The surface this binder covered was mostly helical, a patch of leucines and tyrosines edged with polar and charged side chains. It belonged to the Fas-associated with death domain protein of Haliotis, and the binder was a three-helix miniprotein of 68 residues. The structures and outcomes here were computed rather than measured, so every effect on binding should be read as a prediction.

Target sequence: MVIWLSGRKVEMADVNQKQLRYRTMILYLSNMLRPEEVQAMKFLCKDLIKAAQRDKIKDFLELITILEERKEISSENIKFLLYLLTNATKGRRDVFDAVHEYQPQDETVDATPEYPAQRDYTNPELRQPIELLKRKLGRDWRFFVRYLGVDDVEIDNLADAYPRDVKEQIHRAIKIYLNEKRERSSKQDLIDACKNVKRMDLARKLEADDFN

Starting binder: SRRRFFRELRDVSKAAPYLSPAELERLLQAIYEEFAASDDPNDSQVDYLREQIAEVRAAREAEEAERQ

Modelled complex:
Amino acid sequence: MVIWLSGRKVEMADVNQKQLRYRTMILYLSNMLRPEEVQAMKFLCKDLIKAAQRDKIKDFLELITILEERKEISSENIKFLLYLLTNATKGRRDVFDAVHEYQPQDETVDATPEYPAQRDYTNPELRQPIELLKRKLGRDWRFFVRYLGVDDVEIDNLADAYPRDVKEQIHRAIKIYLNEKRERSSKQDLIDACKNVKRMDLARKLEADDFN
Amino acid sequence: SRRRFFRELRDVSKAAPYLSPAELERLLQAIYEEFAASDDPNDSQVDYLREQIAEVRAAREAEEAERQ
């Protein structure tokens, strides 16, 4: 952050103080939360973190680290953290007193716990591959997106919500993949899924960057 | 002990607005060393505190570099 000599010091010090308070709060919470509360928090994240990844999360700090890496929580935005705590701890006062004590000082907006609107992830490198798949994948789309890791329940819901509109079904299913993988999304994932559904024609096009 | 660790961490956090970055770093480092050397440290808490200290150090170093 660029700041004035005097203003930079104050503004940089405020950011450092906010980050320090935030990390201290997280550490304190890590000692307060019960294992069953952490499990409840993991379940509340099921739309953000797939079951296989959730099963690998051993404690609160690992969960928070993943959520921070995915930019769902930060010292600047603790609304999702508040949502998780409220629902997982069932109103434990000691937990909310800790949050209140360490809350970032410049939080001036409504501090109501809120499940954040899930921002759709886009990956510019995958734009053309995805458009090719939307045009060419056809009836193989259900198995294809399953190999991308999209849950069967979600696949069934998309099929029901957009009957006879395979392009929209594929579009929505791939958005689920992108929102799950985010920066970890890759063309190789798409290529592998094509191979798994025996669409070697599409796999070869993707390998060659042939989006015609 | 773990109780002492969290009491000291709380005290440093509350004092932080009144500490220079160098003072803050030294206090956090001392807390970290004591906790990491204890009989039964929690690895995740140790790692998380290490990251907190690294952030404080980076901020201090950036401030010092600007004054040169």

At the start, the binder's first helix lay along the target's T24, L27, Y28 and N31 and formed salt bridges to E101. Its third helix faced the target's Q19, R23, I26 and L61, while its second touched L20.

The first mutant, F6->L, was predicted to bind more weakly than the starting design. In the binder's first helix, phenylalanine had rested against the target's L27, Y28 and N31. The smaller leucine no longer reached L27, which may have cost some nonpolar packing in this setting. The swap was dropped.

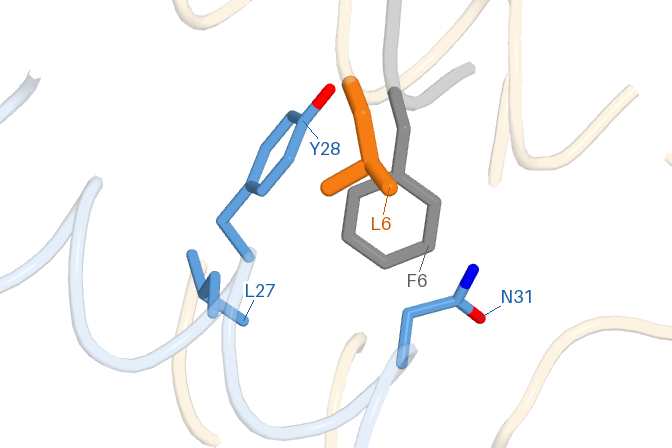
F6->L beside the target's L27, Y28 and N31, with the old side chain in gray, the new one in orange and target residues in blue. These views use one predicted model apiece and draw its polar contacts as dashes; the text counts only contacts that most of the models share.

With Q52->M/E55->D/E66->A, all in the third helix, the modelled interaction got stronger. Q52 had hydrogen-bonded to the target's T24 and the L20 backbone, whereas methionine simply lay against R23. The shorter D55 kept the salt bridge to R23 but let go of Q19, and position 66 had no steady contact either way. Methionine may suit a partly buried spot, but the contacts did not explain the gain and no swap was isolated. This became the best design so far.

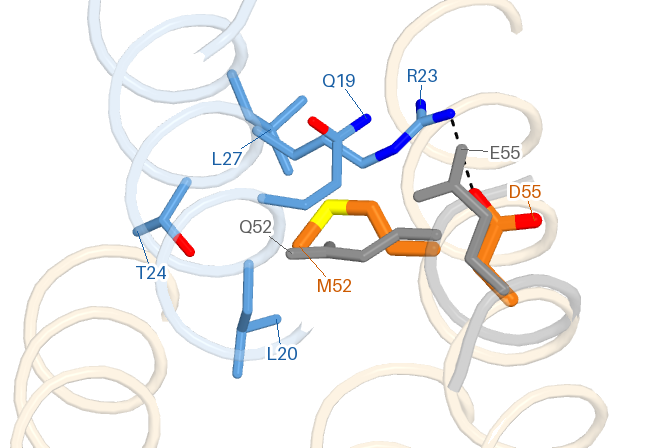
Q52->M and E55->D with the target's Q19, L20, R23, T24 and L27.

S13->L/L49->S improved the modelled interface and was carried forward. In the first helix, S13 had touched only the target's T24, while leucine reached L20, R21 and Y102 as well. In the third helix, serine gave up most of L49's contact with L27. Filling the space around position 13 with a nonpolar side chain seemed the likelier benefit, though the swaps were only tested together.

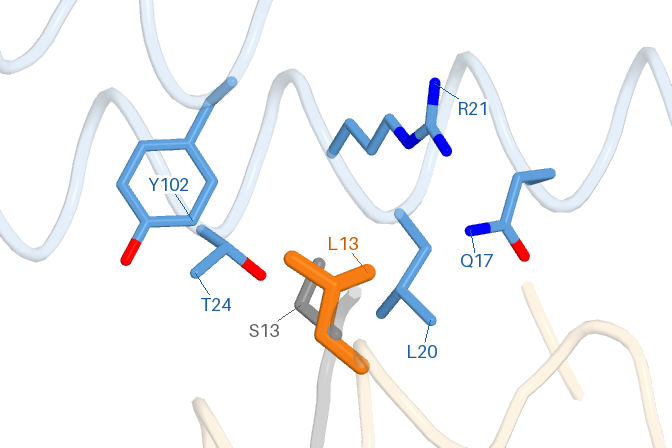
S13->L among the target's Q17, L20, R21, T24 and Y102.

R2->E was predicted to bind more tightly than the best design so far, and it was kept. At the start of the first helix, arginine and glutamate both merely grazed the target's N31, so the contacts offered no explanation. An acidic residue often stabilizes the beginning of a helix, which could have contributed.

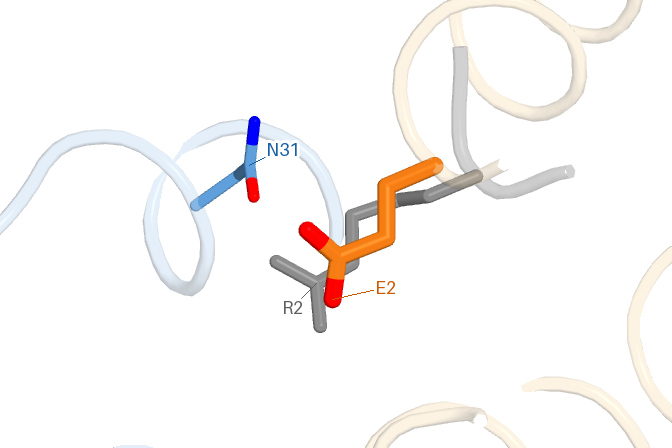
R2->E near the target's N31.

For K14->E/A16->L/N42->M, the modelled interaction became much weaker. Position 14 in the first helix had no steady contact before or after. Nearby, L16 pressed against the target's Q17 and L20 and made a backbone hydrogen bond to Q17, while M42, in a loop, settled against D59. The binder also shifted on the target, so the added bulk may have disturbed the fit. None of these swaps was kept.

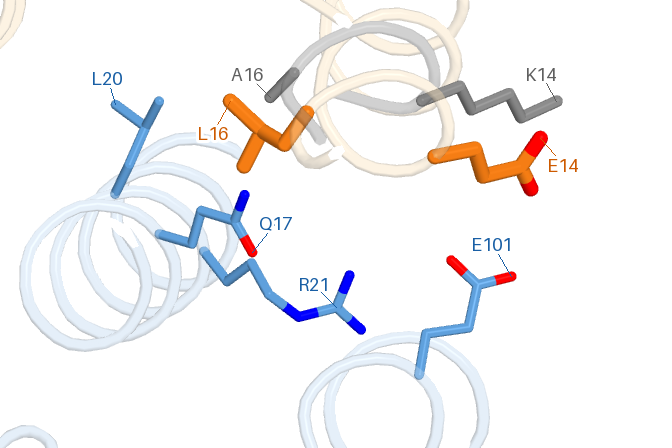
A16->L and K14->E with the target's Q17, L20, R21 and E101.

F6->W/L24->R/Q45->N was predicted to bind far more weakly and was set aside. The model could not place this binder reliably, leaving only the old contacts to reason from. F6 had covered the target's L27, Y28 and N31, and L24 in the second helix had met L20. Q45 in the third had touched L27 and L61 and hydrogen-bonded to S30. A larger ring, a charge against leucine or a shortened amide could each have been responsible.

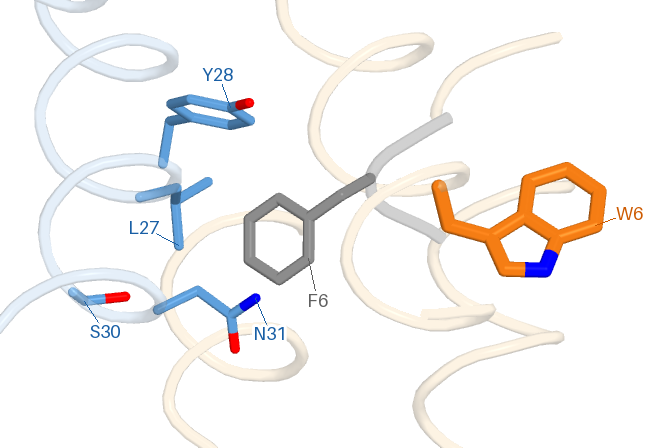
F6->W laid onto the earlier design's pose, with the target's L27, Y28, S30 and N31.

Under E2->Y/Q45->E, the modelled interface deteriorated sharply, and both swaps were dropped. Tyrosine gained packing against the target's N31. E45 still touched L61 but lost L27 and the hydrogen bond to S30. A negative charge may be unwelcome beside those leucines and close to the target's D59, although the tyrosine could also have contributed.

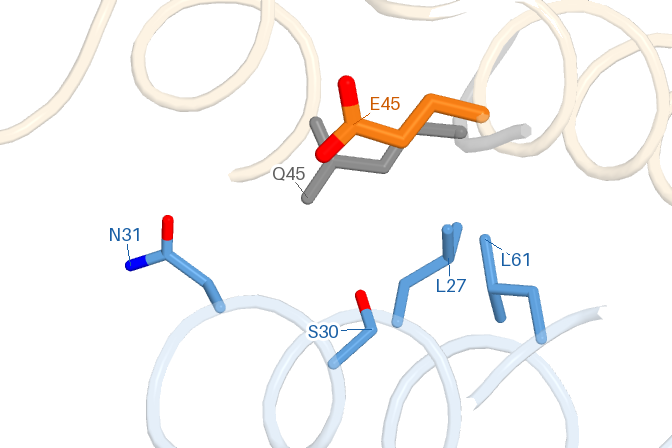
Q45->E with the target's L27, S30, N31 and L61.

Y48->W/A62->W made the modelled interaction far weaker and was not kept. From the third helix, Y48 had nestled among the target's R23, I26, L27 and L61 while hydrogen-bonding to R23 and E68. Tryptophan kept most of that packing, reached I64 and bonded to the R23 backbone, but without tyrosine's hydroxyl it lost E68. Farther along the helix, W62 picked up the target's M12.

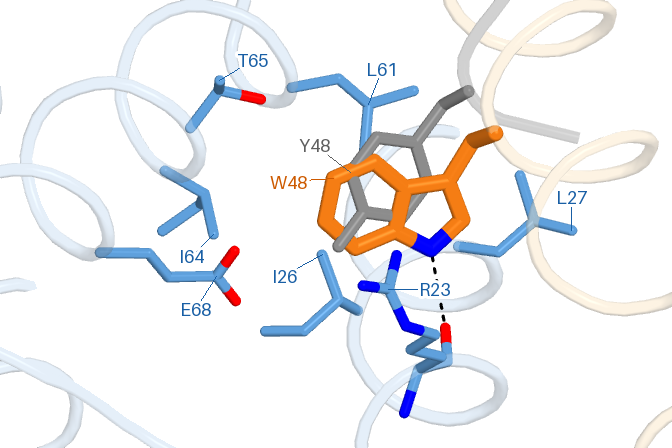
Y48->W among the target's R23, I26, L27, L61, I64, T65 and E68.

The mutant Y48->W/S49->F was predicted to bind much more weakly than the best design so far, which stayed in place. W48 again lost the bond to the target's E68. F49 packed against L27, while the binder's M52 moved off L20 and L27 toward T24. Tryptophan was never tested alone, but its presence in both mutants suggested that this pocket preferred tyrosine's size and polar tip.

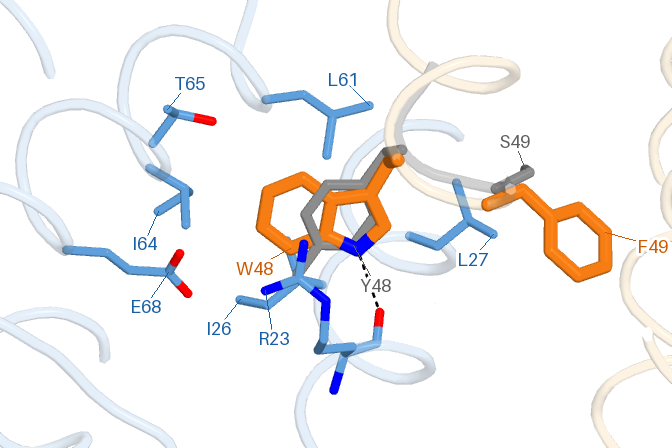
Y48->W and S49->F with the target's R23, I26, L27, L61, I64, T65 and E68.

Q29->E weakened the modelled interaction and was discarded. This second-helix position had no steady contact with the target as either residue. The binder's Q45 lost its hydrogen bond to the target's S30, but the contacts did not reveal how a remote change in charge would cause that.

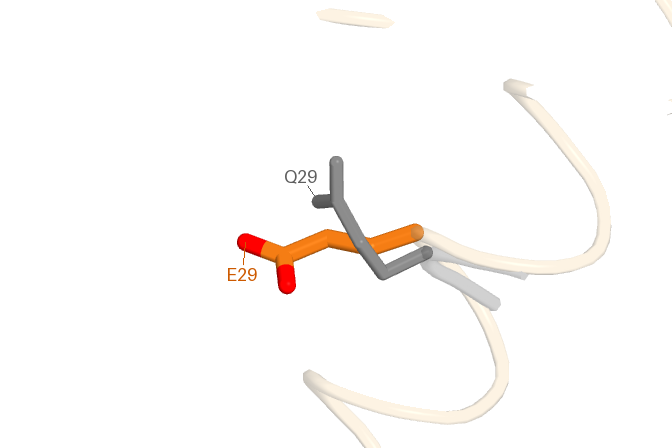
Q29->E, with no target residue close enough to be drawn.

With F6->L/D55->E, the modelled interface improved, giving a new best design so far. This time L6 held on to the target's L27 as well as Y28 and N31, and made a backbone hydrogen bond to Y28. By now D55 was reaching the target's Q19 as well as R23, and the restored glutamate kept those contacts. Since F6->L alone had weakened the starting design's predicted binding, its effect may have depended on the intervening swaps, or the gain may have come from E55.

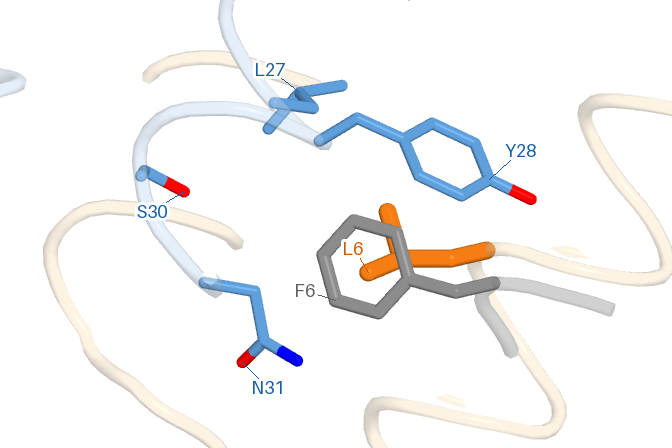
F6->L with the target's L27, Y28, S30 and N31.

A16->S/Q45->V/E55->D left predicted binding about the same and was not adopted. S16 added a hydrogen bond to the target's Q17, and D55 retained Q19 and R23. V45 touched L61 but gave up L27 and S30. Gains and losses may have cancelled, though the result showed that the bond to S30 was not indispensable in the model.

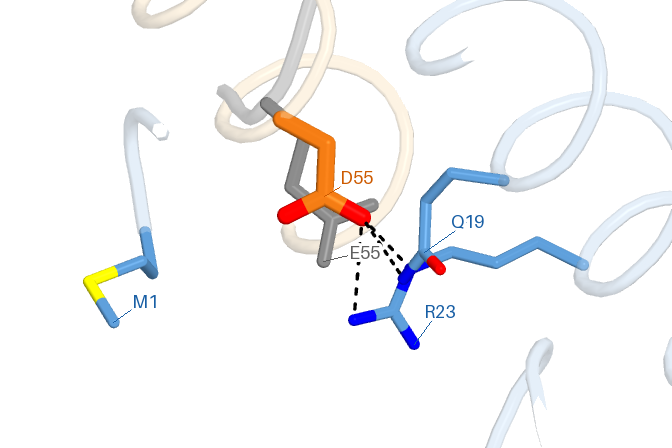
E55->D with the target's M1, Q19 and R23.

After L13->M/A16->K, the modelled interaction was much weaker, and neither swap was retained. M13 stayed against the target's R21, T24 and Y102 but lost L20, and both new residues made backbone hydrogen bonds to R21. The binder shifted, breaking the bond between its Y48 and the target's E68 and pulling its M52 off L20. As with leucine earlier, a large residue at 16 accompanied a displaced binder, hinting at limited room there.

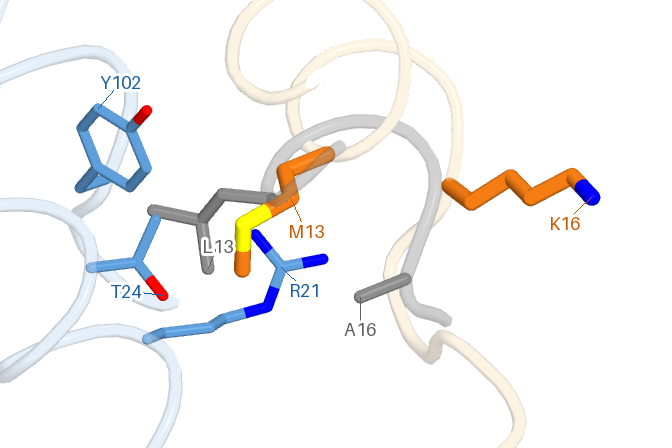
L13->M and A16->K with the target's R21, T24 and Y102, the old binder laid onto the new pose.

R10->I/L24->Q/E51->I was predicted to bind far more weakly and was dropped. No dependable arrangement of the complex emerged. In the first helix, R10 had lain against the target's Y28 and formed a salt bridge with E101, which isoleucine cannot do. The binder's L24 had packed against the target's L20, so glutamine there may also have hurt, whereas E51 in the third helix had only brushed R23.

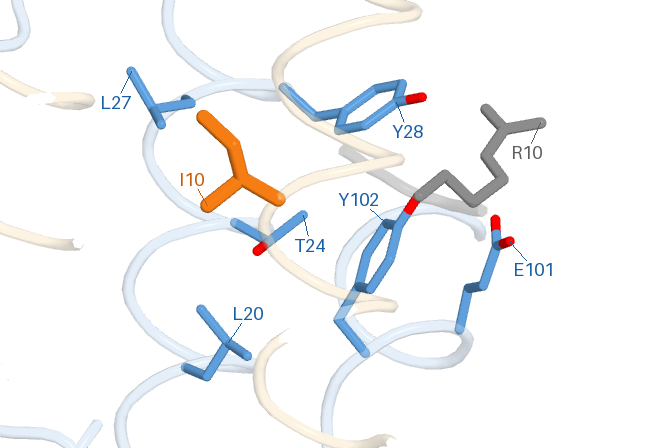
R10->I laid onto the earlier design's pose, with the target's L20, T24, L27, Y28, E101 and Y102.

With R10->I/R67->A, the modelled interface deteriorated greatly, and the best design so far was unchanged. Again the binder could not be placed with confidence. R67, at the end of the third helix, had sat near the target's similarly charged K9, so removing it should if anything have eased repulsion. That pointed to the loss of R10, shared with the previous mutant, as the likely cause.

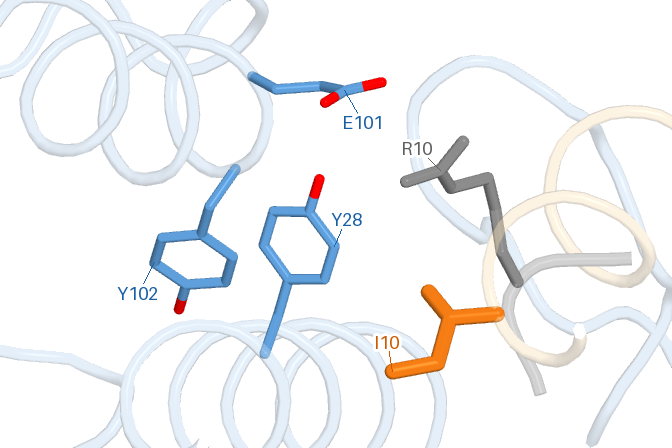
R10->I with the target's Y28, E101 and Y102.

The best design overall came from the F6->L/D55->E mutant. It differed from the start by R2->E/F6->L/S13->L/L49->S/Q52->M/E66->A and was predicted to bind far more tightly, with a confidently modelled interface.

Final binder: SERRFLRELRDVLKAAPYLSPAELERLLQAIYEEFAASDDPNDSQVDYSREMIAEVRAAREAEEAARQ

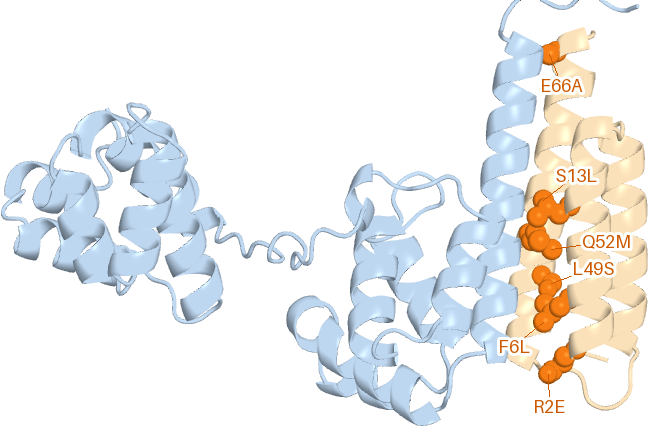
The final complex, with the target in pale blue, the binder in pale orange and the side chains that differ from the start as orange spheres.

For this target, the predictions favored nonpolar packing along L20, T24, L27 and Y28, with polar anchors on either side. The binder supplied that packing through leucines at 6, 9, 13, 24 and 28 and methionine at 52, although the best choice at 6 appeared to depend on context. The favored anchors were arginine at 10 for the target's E101, tyrosine at 48 to fill the pocket by I26 and L61 and reach E68, and an acidic residue at 55 for R23. Neutral glutamine at 45 and serine at 44 met the target's S30 and D59, and glutamate was favored over arginine at 2.

The predictions argued against glutamate at binder position 29 and, less directly because other swaps came along, against large side chains at 16, tryptophan at 48, a negative charge at 45 and the loss of arginine at 10. Added bulk often made new contacts yet weakened predicted binding, so the models favored side chains that filled the available space while leaving the anchors in place.